The target is antibiotic biosynthesis monooxygenase from Hyphomicrobiales.

Target sequence: MTARRDGYAVIVTFAVEPAYREAFRHAILGNASASRTLEPGCSVFDVCESEDGSEVFLYEIYDSEAAFREHLATDHFRRFDALVAPWVVDKRVKTYHRLVKD

Starting nanobody, numbered sequentially along its chain: DVQLVESGGGVVQPGGSLRLSCVASGYAISLYSMGWYRQAPGKEREKVAHIMTDGTTFYADSAKGRFTISRDESKNTVYLQMNSLRPEDTAAYYCRADLNVLLPSYWGQGTLVTVSS

All structures and all effects of sequence changes described here are computed predictions, not measurements.

Q: What happens when the nanobody takes F to Q at position 58 in CDR2 and V to W at position 101 in CDR3?

A: Predicted binding falls sharply. In the starting design, F58 rests on target P86, while V101 nestles among target F14, F77, F80, V84 and A85. The mutant cannot be placed reliably. Tryptophan may be too bulky, or glutamine a poor substitute for a ring, but the two effects cannot be separated.

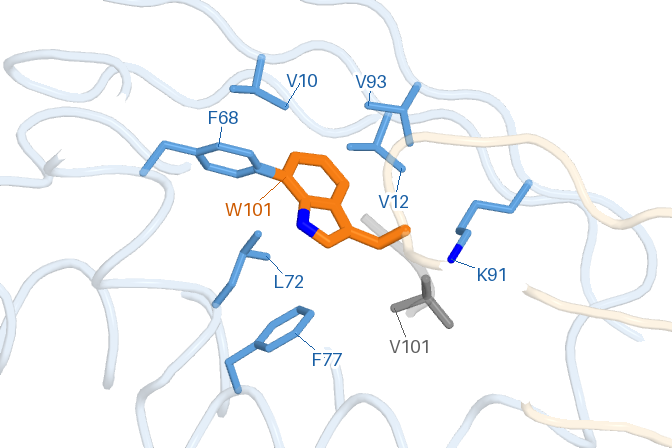
V to W at position 101 near target F68, L72 and F77, with the old side chain gray, the new one orange and target residues blue. Here and below, any dashes link polar atoms that lie close in one sampled model; some don't hold up in repeat predictions, and the text doesn't count them.

Q: How about two CDR3 edits, R to N at position 96 and L to V at position 102?

A: This is a far poorer predicted binder than the start. R96 forms a salt bridge with target D90, and L102 lies against target V12, F68, L72 and F77. Both replacements are shorter and might fail to reach, though no dependable structure emerges to show it.

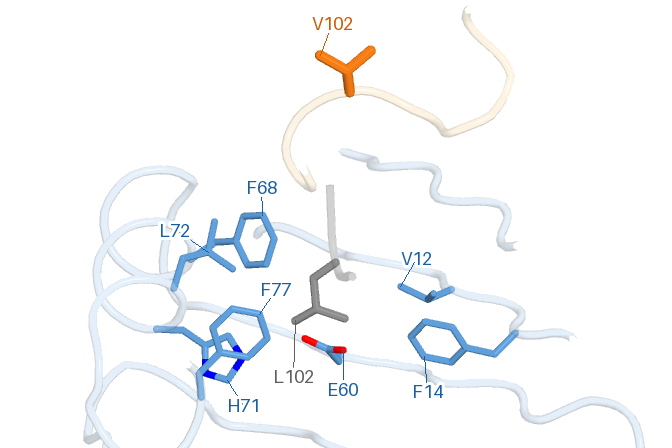
L to V at position 102, overlaid on the earlier pose among target V12, F68, L72 and F77.

Q: What do N to R at position 100 and L to M at position 102 do to CDR3?

A: They are predicted to diminish binding greatly. N100 touches target F77 and makes a backbone hydrogen bond to target K91. Arginine brings bulk and charge beside a hydrophobic patch, and methionine is more flexible than leucine. Either could unsettle the loop, and the mutant's placement is uncertain.

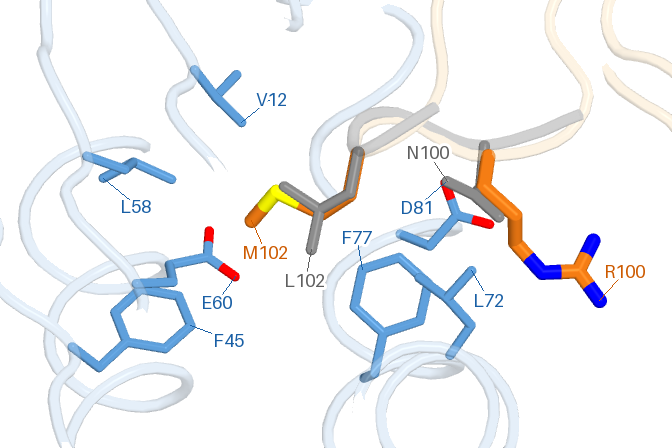
L to M at position 102 and N to R at position 100, near target L72, F77 and D81.

Q: Suppose CDR3 takes R to T at position 96 and V to I at position 101?

A: The result is a much poorer predicted binder, with no trustworthy pose. Threonine cannot form the salt bridge to target D90, and isoleucine adds a carbon where valine is already closely surrounded. Crowding is plausible, but neither edit is tested alone.

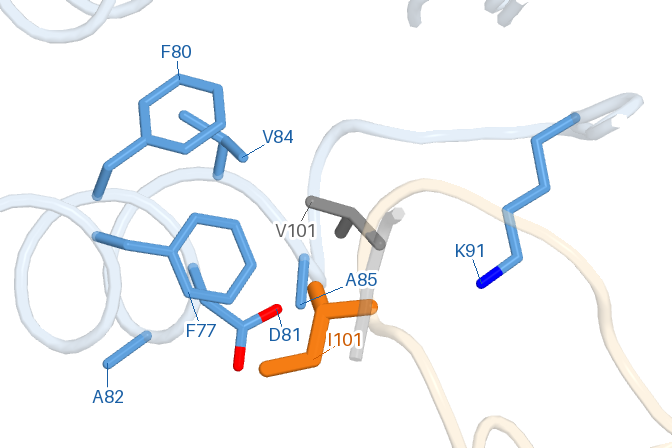
V to I at position 101, overlaid on the earlier pose beside target F77, F80 and V84.

Q: What follows from M to S at position 52, in CDR2?

A: The edit is predicted to boost binding, and this mutant becomes the best design so far. M52 covers target A85 and P86, whereas serine only grazes P86. Binder H50 now settles against both residues, and binder F58 reaches target Y20. A smaller side chain seems to let neighbouring rings fit better.

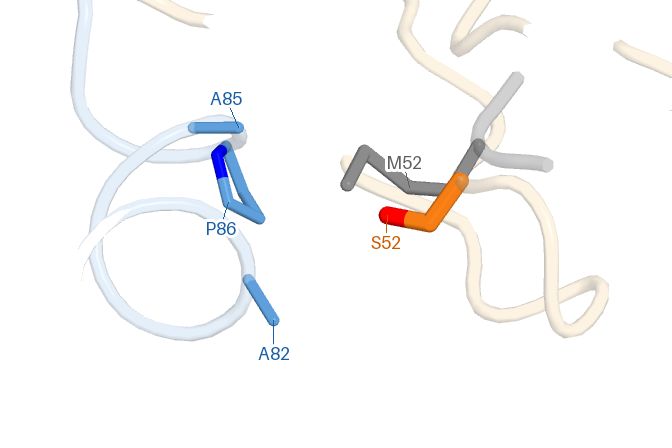
M to S at position 52, with target A82, A85 and P86.

Q: With S52 in place, what does L to S at position 102 do?

A: It gives a poorer predicted binder. Serine keeps CDR3 in touch with target F68 and F77 but loses V12 and L72. Contacts gained elsewhere, including a salt bridge from binder R96 to target D90, apparently do not repay the lost hydrophobic packing in this design.

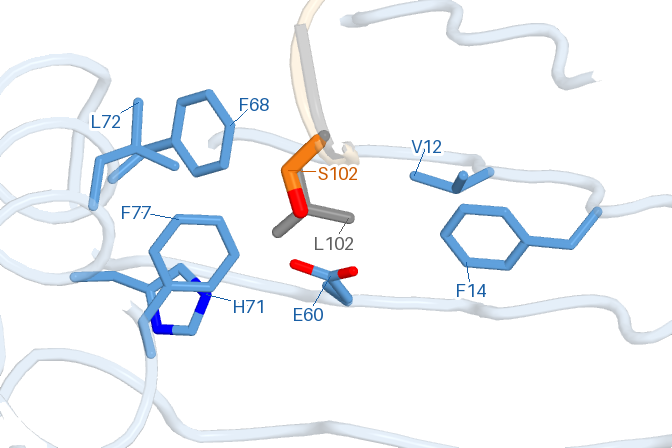
L to S at position 102, with target V12, F68, L72 and F77.

Q: Where do F to H at position 58 and P to L at position 104 lead?

A: To much weaker predicted binding, without a reliable pose. In CDR2, F58 lies against target E17, Y20 and P86; in CDR3, P104 meets target V93. Histidine is more polar than phenylalanine, and leucine lacks proline's backbone restraint, so either edit could contribute.

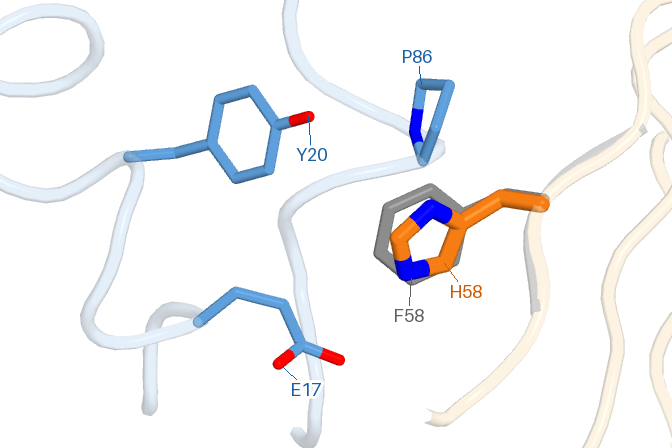
F to H at position 58, overlaid on the earlier pose by target E17, Y20 and P86.

Q: How does L to I at position 103, in CDR3, fare?

A: It is predicted to diminish binding. Leucine touches target F68 and L72. Isoleucine keeps L72 and the backbone hydrogen bond to target K91, but loses F68. The two side chains are the same size, so branching nearer the backbone probably costs the reach to that ring.

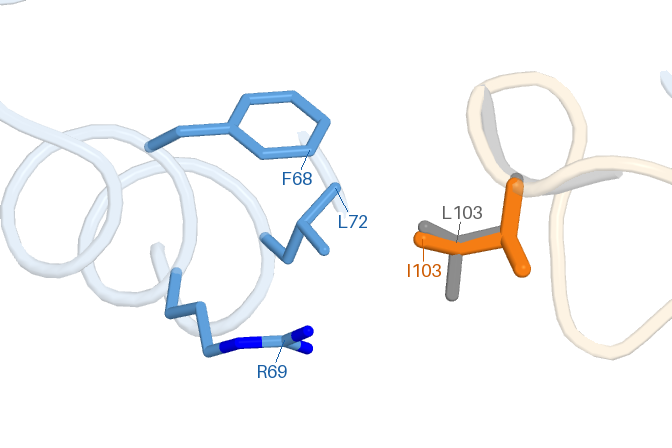
L to I at position 103, with target F68, R69 and L72.

Q: What about H to Y at position 50 in CDR2, with R to Y at position 96?

A: Predicted binding is about the same, and neither edit is kept. Y50 covers target A85 and P86 as histidine does. R96 only brushes target V88, V89 and D90 at this stage, so little may be lost when Y96 makes no lasting contact. Elsewhere, binder Y37 gains packing against target V89, while binder F58 leaves target Y20.

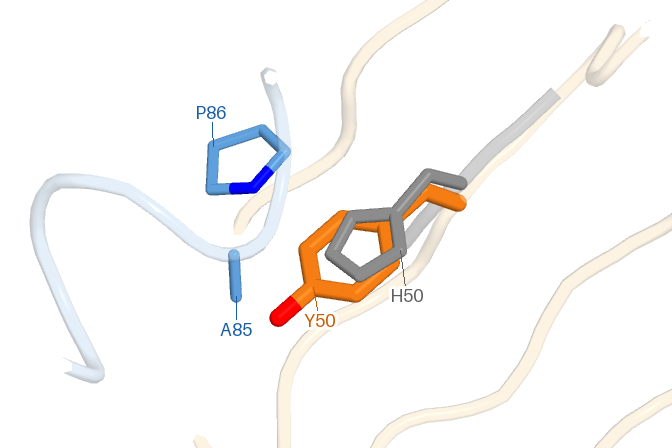
H to Y at position 50, with target A85 and P86.

Q: What comes of L to G at position 31 in CDR1 and T to K at position 53 in CDR2?

A: The pair is predicted to boost binding, and both join the best design so far. Neither old residue holds a steady contact, nor does G31. K53, however, forms a salt bridge with target D81, and binder R96 regains its bridge to target D90. Charge pairing is a likely reason, though glycine may contribute.

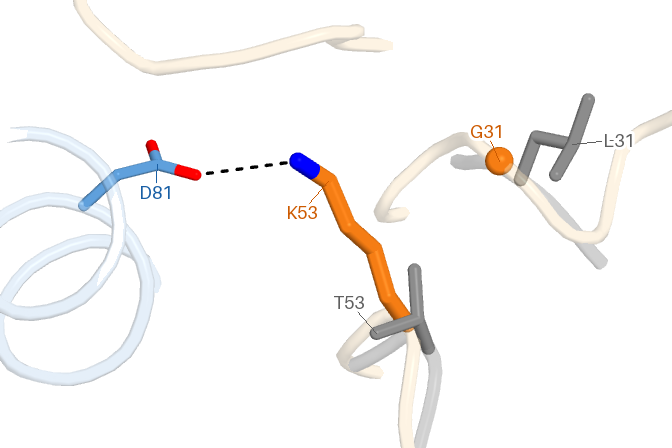
T to K at position 53 and L to G at position 31, with target D81.

Q: And two edits in CDR1, A to P at position 28 and S to A at position 33?

A: This mutant is a better predicted binder, and both edits carry forward. Neither position steadily touches the target before or after, so contacts do not explain the gain. A change in the loop's shape or stiffness is one possibility.

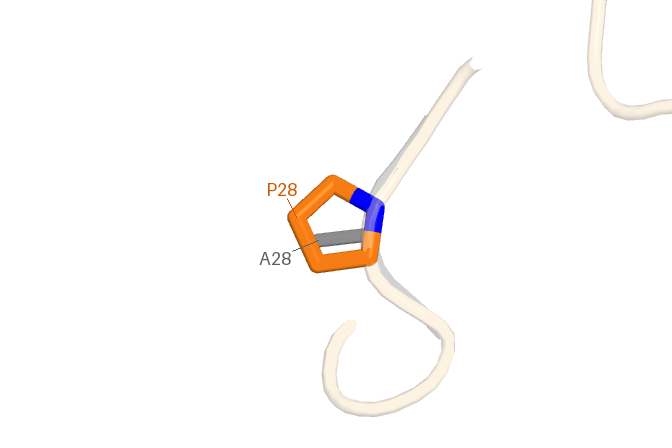
A to P at position 28, with no target residue near enough to draw.

Q: How does CDR2 respond to H to L at position 50 and F to I at position 58?

A: Predicted binding drops steeply. Both new side chains still meet target P86, but position 50 loses target A85 and position 58 loses target Y20. Binder K47 gains a salt bridge to target E17 while losing its hydrogen bond to the backbone of target V88. Flat rings may cover this surface better than branched chains.

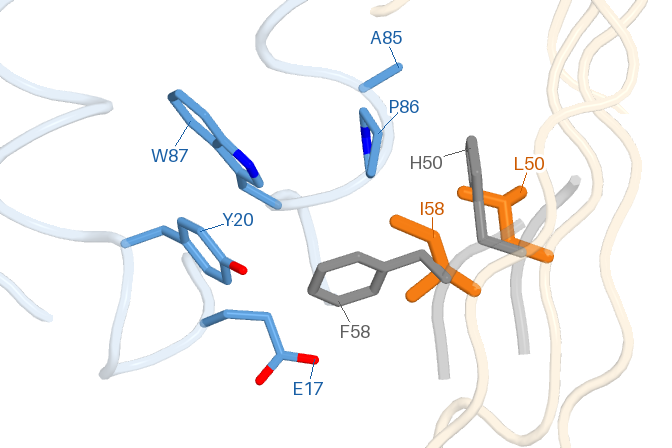
F to I at position 58 and H to L at position 50, near target Y20, A85 and P86.

Q: What if the edits are F to T at position 58 and P to E at position 104?

A: They make a poorer predicted binder. Threonine scarcely reaches target P86 and loses Y20, while glutamate keeps proline's contact with target V93. The visible loss is at position 58, although freeing the CDR3 backbone could also matter.

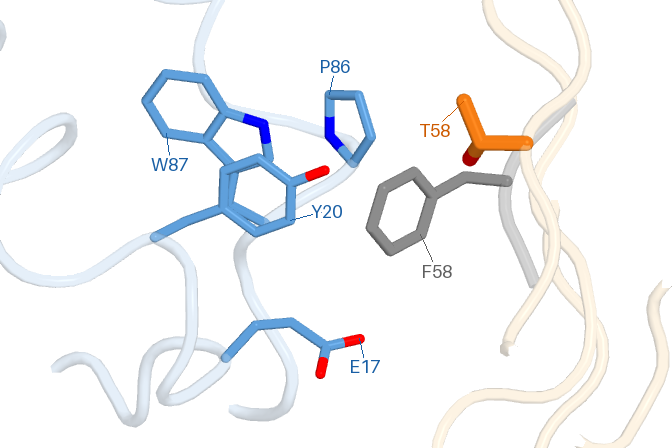
F to T at position 58, with target E17, Y20 and P86.

Q: What is the effect of L to K at position 102 and S to Y at position 105, both in CDR3?

A: They are predicted to diminish binding severely. K102 gains a salt bridge to target E60 and a hydrogen bond to target H71, and Y105 lies against target D90 and K91, where serine only skims K91. Yet the binder's framework residues Y37 and K47 lose their hydrogen bonds to the target backbone at P86, V88 and V89. The new local contacts may come at the expense of the overall fit.

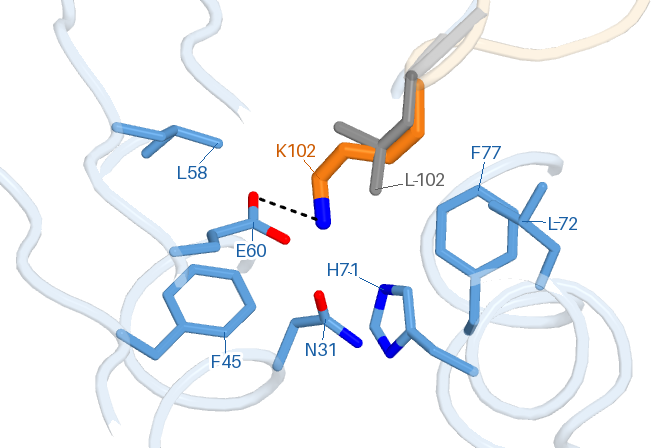
L to K at position 102, with target E60, H71, L72 and F77.

Q: How does L to S at position 102 behave now that P28, G31, A33 and K53 are present?

A: Predicted binding is essentially unchanged, and leucine stays. Serine again loses target V12 and L72, while binder V101 gains packing against target D81. The same edit was costly earlier, so the intervening edits may have made the design less dependent on this leucine.

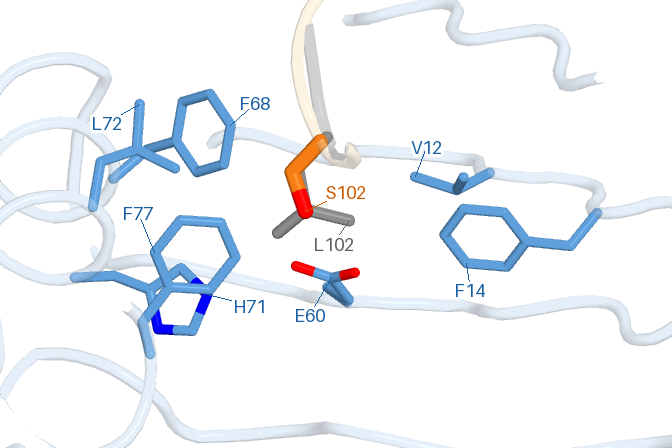
L to S at position 102, among target V12, F68, L72 and F77.

Q: What happens in CDR3 with D to Q at position 98 and N to I at position 100?

A: The mutant is a far poorer predicted binder, and its pose is unresolved. Both original residues engage target K91, D98 through a salt bridge and N100 through a backbone hydrogen bond. Glutamine removes the charge, and branched isoleucine might distort the loop.

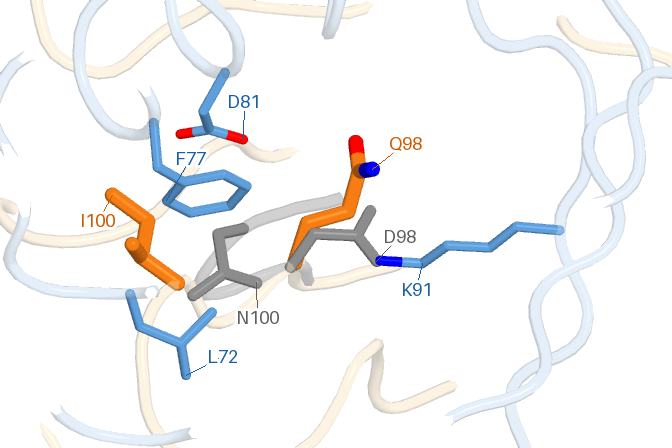
N to I at position 100 and D to Q at position 98, overlaid on the earlier pose near target F77 and K91.

Q: And D to V at position 98, paired with L to A at position 103?

A: These edits are predicted to diminish binding greatly, leaving no credible pose. Valine cannot form a salt bridge with target K91, and alanine is probably too short for target F68 and L72. Both mutants lacking D98 fare badly, which suggests its charge matters, but each carries a second edit.

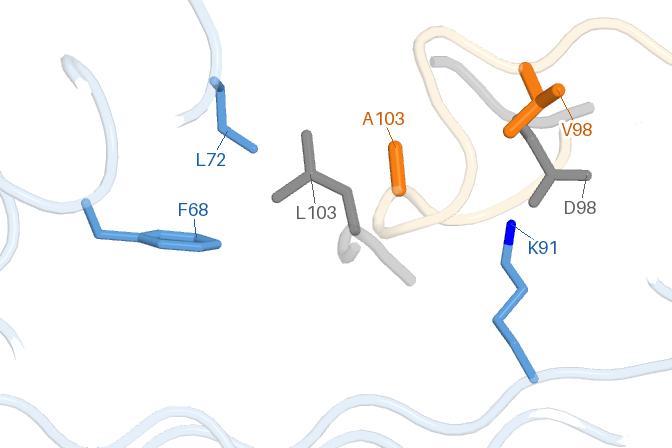
L to A at position 103 and D to V at position 98, with target F68, L72 and K91.

Q: What do Y to L at position 32 in CDR1 and L to K at position 99 in CDR3 produce?

A: A better predicted binder, which becomes the best design so far. Position 32 has no steady contact either way, and K99, like leucine, only grazes target D81. New hydrogen bonds run from binder R96 to the backbone of target V89, and from the backbone of binder V101 to target K91. The benefit may be indirect, through how CDR3 is seated.

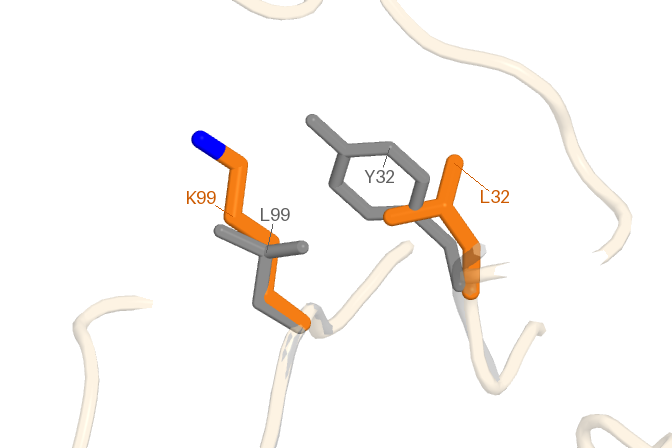
L to K at position 99 and Y to L at position 32, with no target residue near enough to draw.

Q: How do F to W at position 58 and S to D at position 105 compare?

A: Predicted binding stays about level, so neither is adopted. Tryptophan keeps target P86 and adds E17. Aspartate forms a salt bridge with target K91 but sits near the like charge of target D90, and binder P104 loses target V93. Gains and costs may cancel.

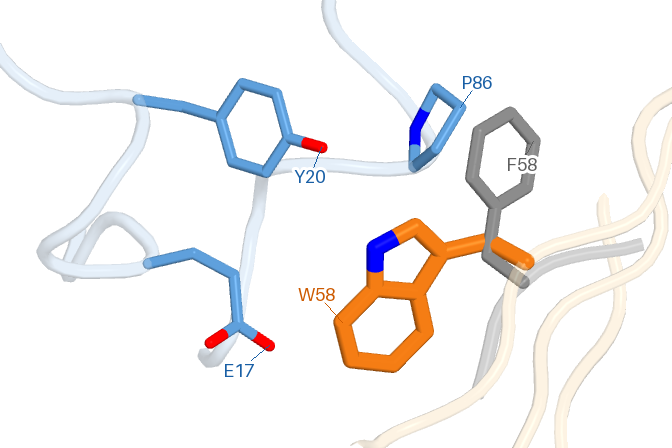
F to W at position 58, with target E17, Y20 and P86.

The best design overall carries P28, G31, L32, A33, S52, K53 and K99. It is a far better predicted binder than the start, with a confidently modelled interface.

Final sequence: DVQLVESGGGVVQPGGSLRLSCVASGYPISGLAMGWYRQAPGKEREKVAHISKDGTTFYADSAKGRFTISRDESKNTVYLQMNSLRPEDTAAYYCRADKNVLLPSYWGQGTLVTVSS

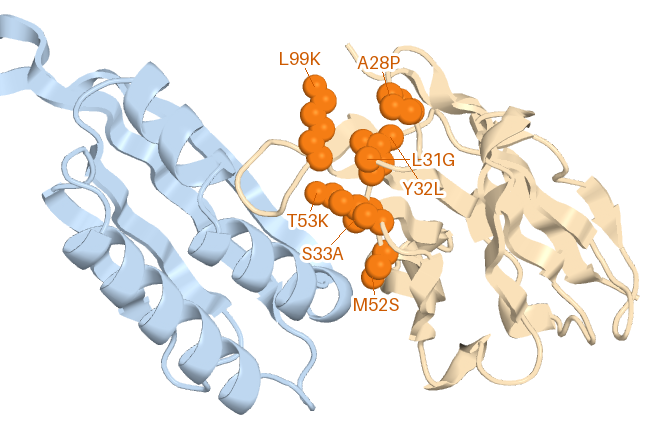
The final complex, with the target pale blue, the binder pale orange and side chains that differ from the start as orange spheres.

The predictions favor a hydrophobic CDR3 against the target's helices: binder V101 among target F77, F80, V84 and A85, and binder L102 and L103 against target F68 and L72. Binder N100 and P104 flank this patch, on target F77 and V93. Leucine beats isoleucine at position 103, while the need for it at 102 depends on the rest of the design.

Around that core, they favor complementary charges, with binder D98 facing target K91 and binder K53 facing target D81, and hydrogen bonds from binder Y37, K47 and R96 to the target backbone. Near target P86, the preferred binder residues are a small one at 52, a ring at 50, and phenylalanine or tryptophan at 58. CDR1 edits can help without touching the target.

The edits to avoid, judging from paired changes, are enlarging V101, replacing D98 or N100, putting a smaller side chain at 58, and adding contacts at the cost of the framework's hydrogen bonds to the target backbone.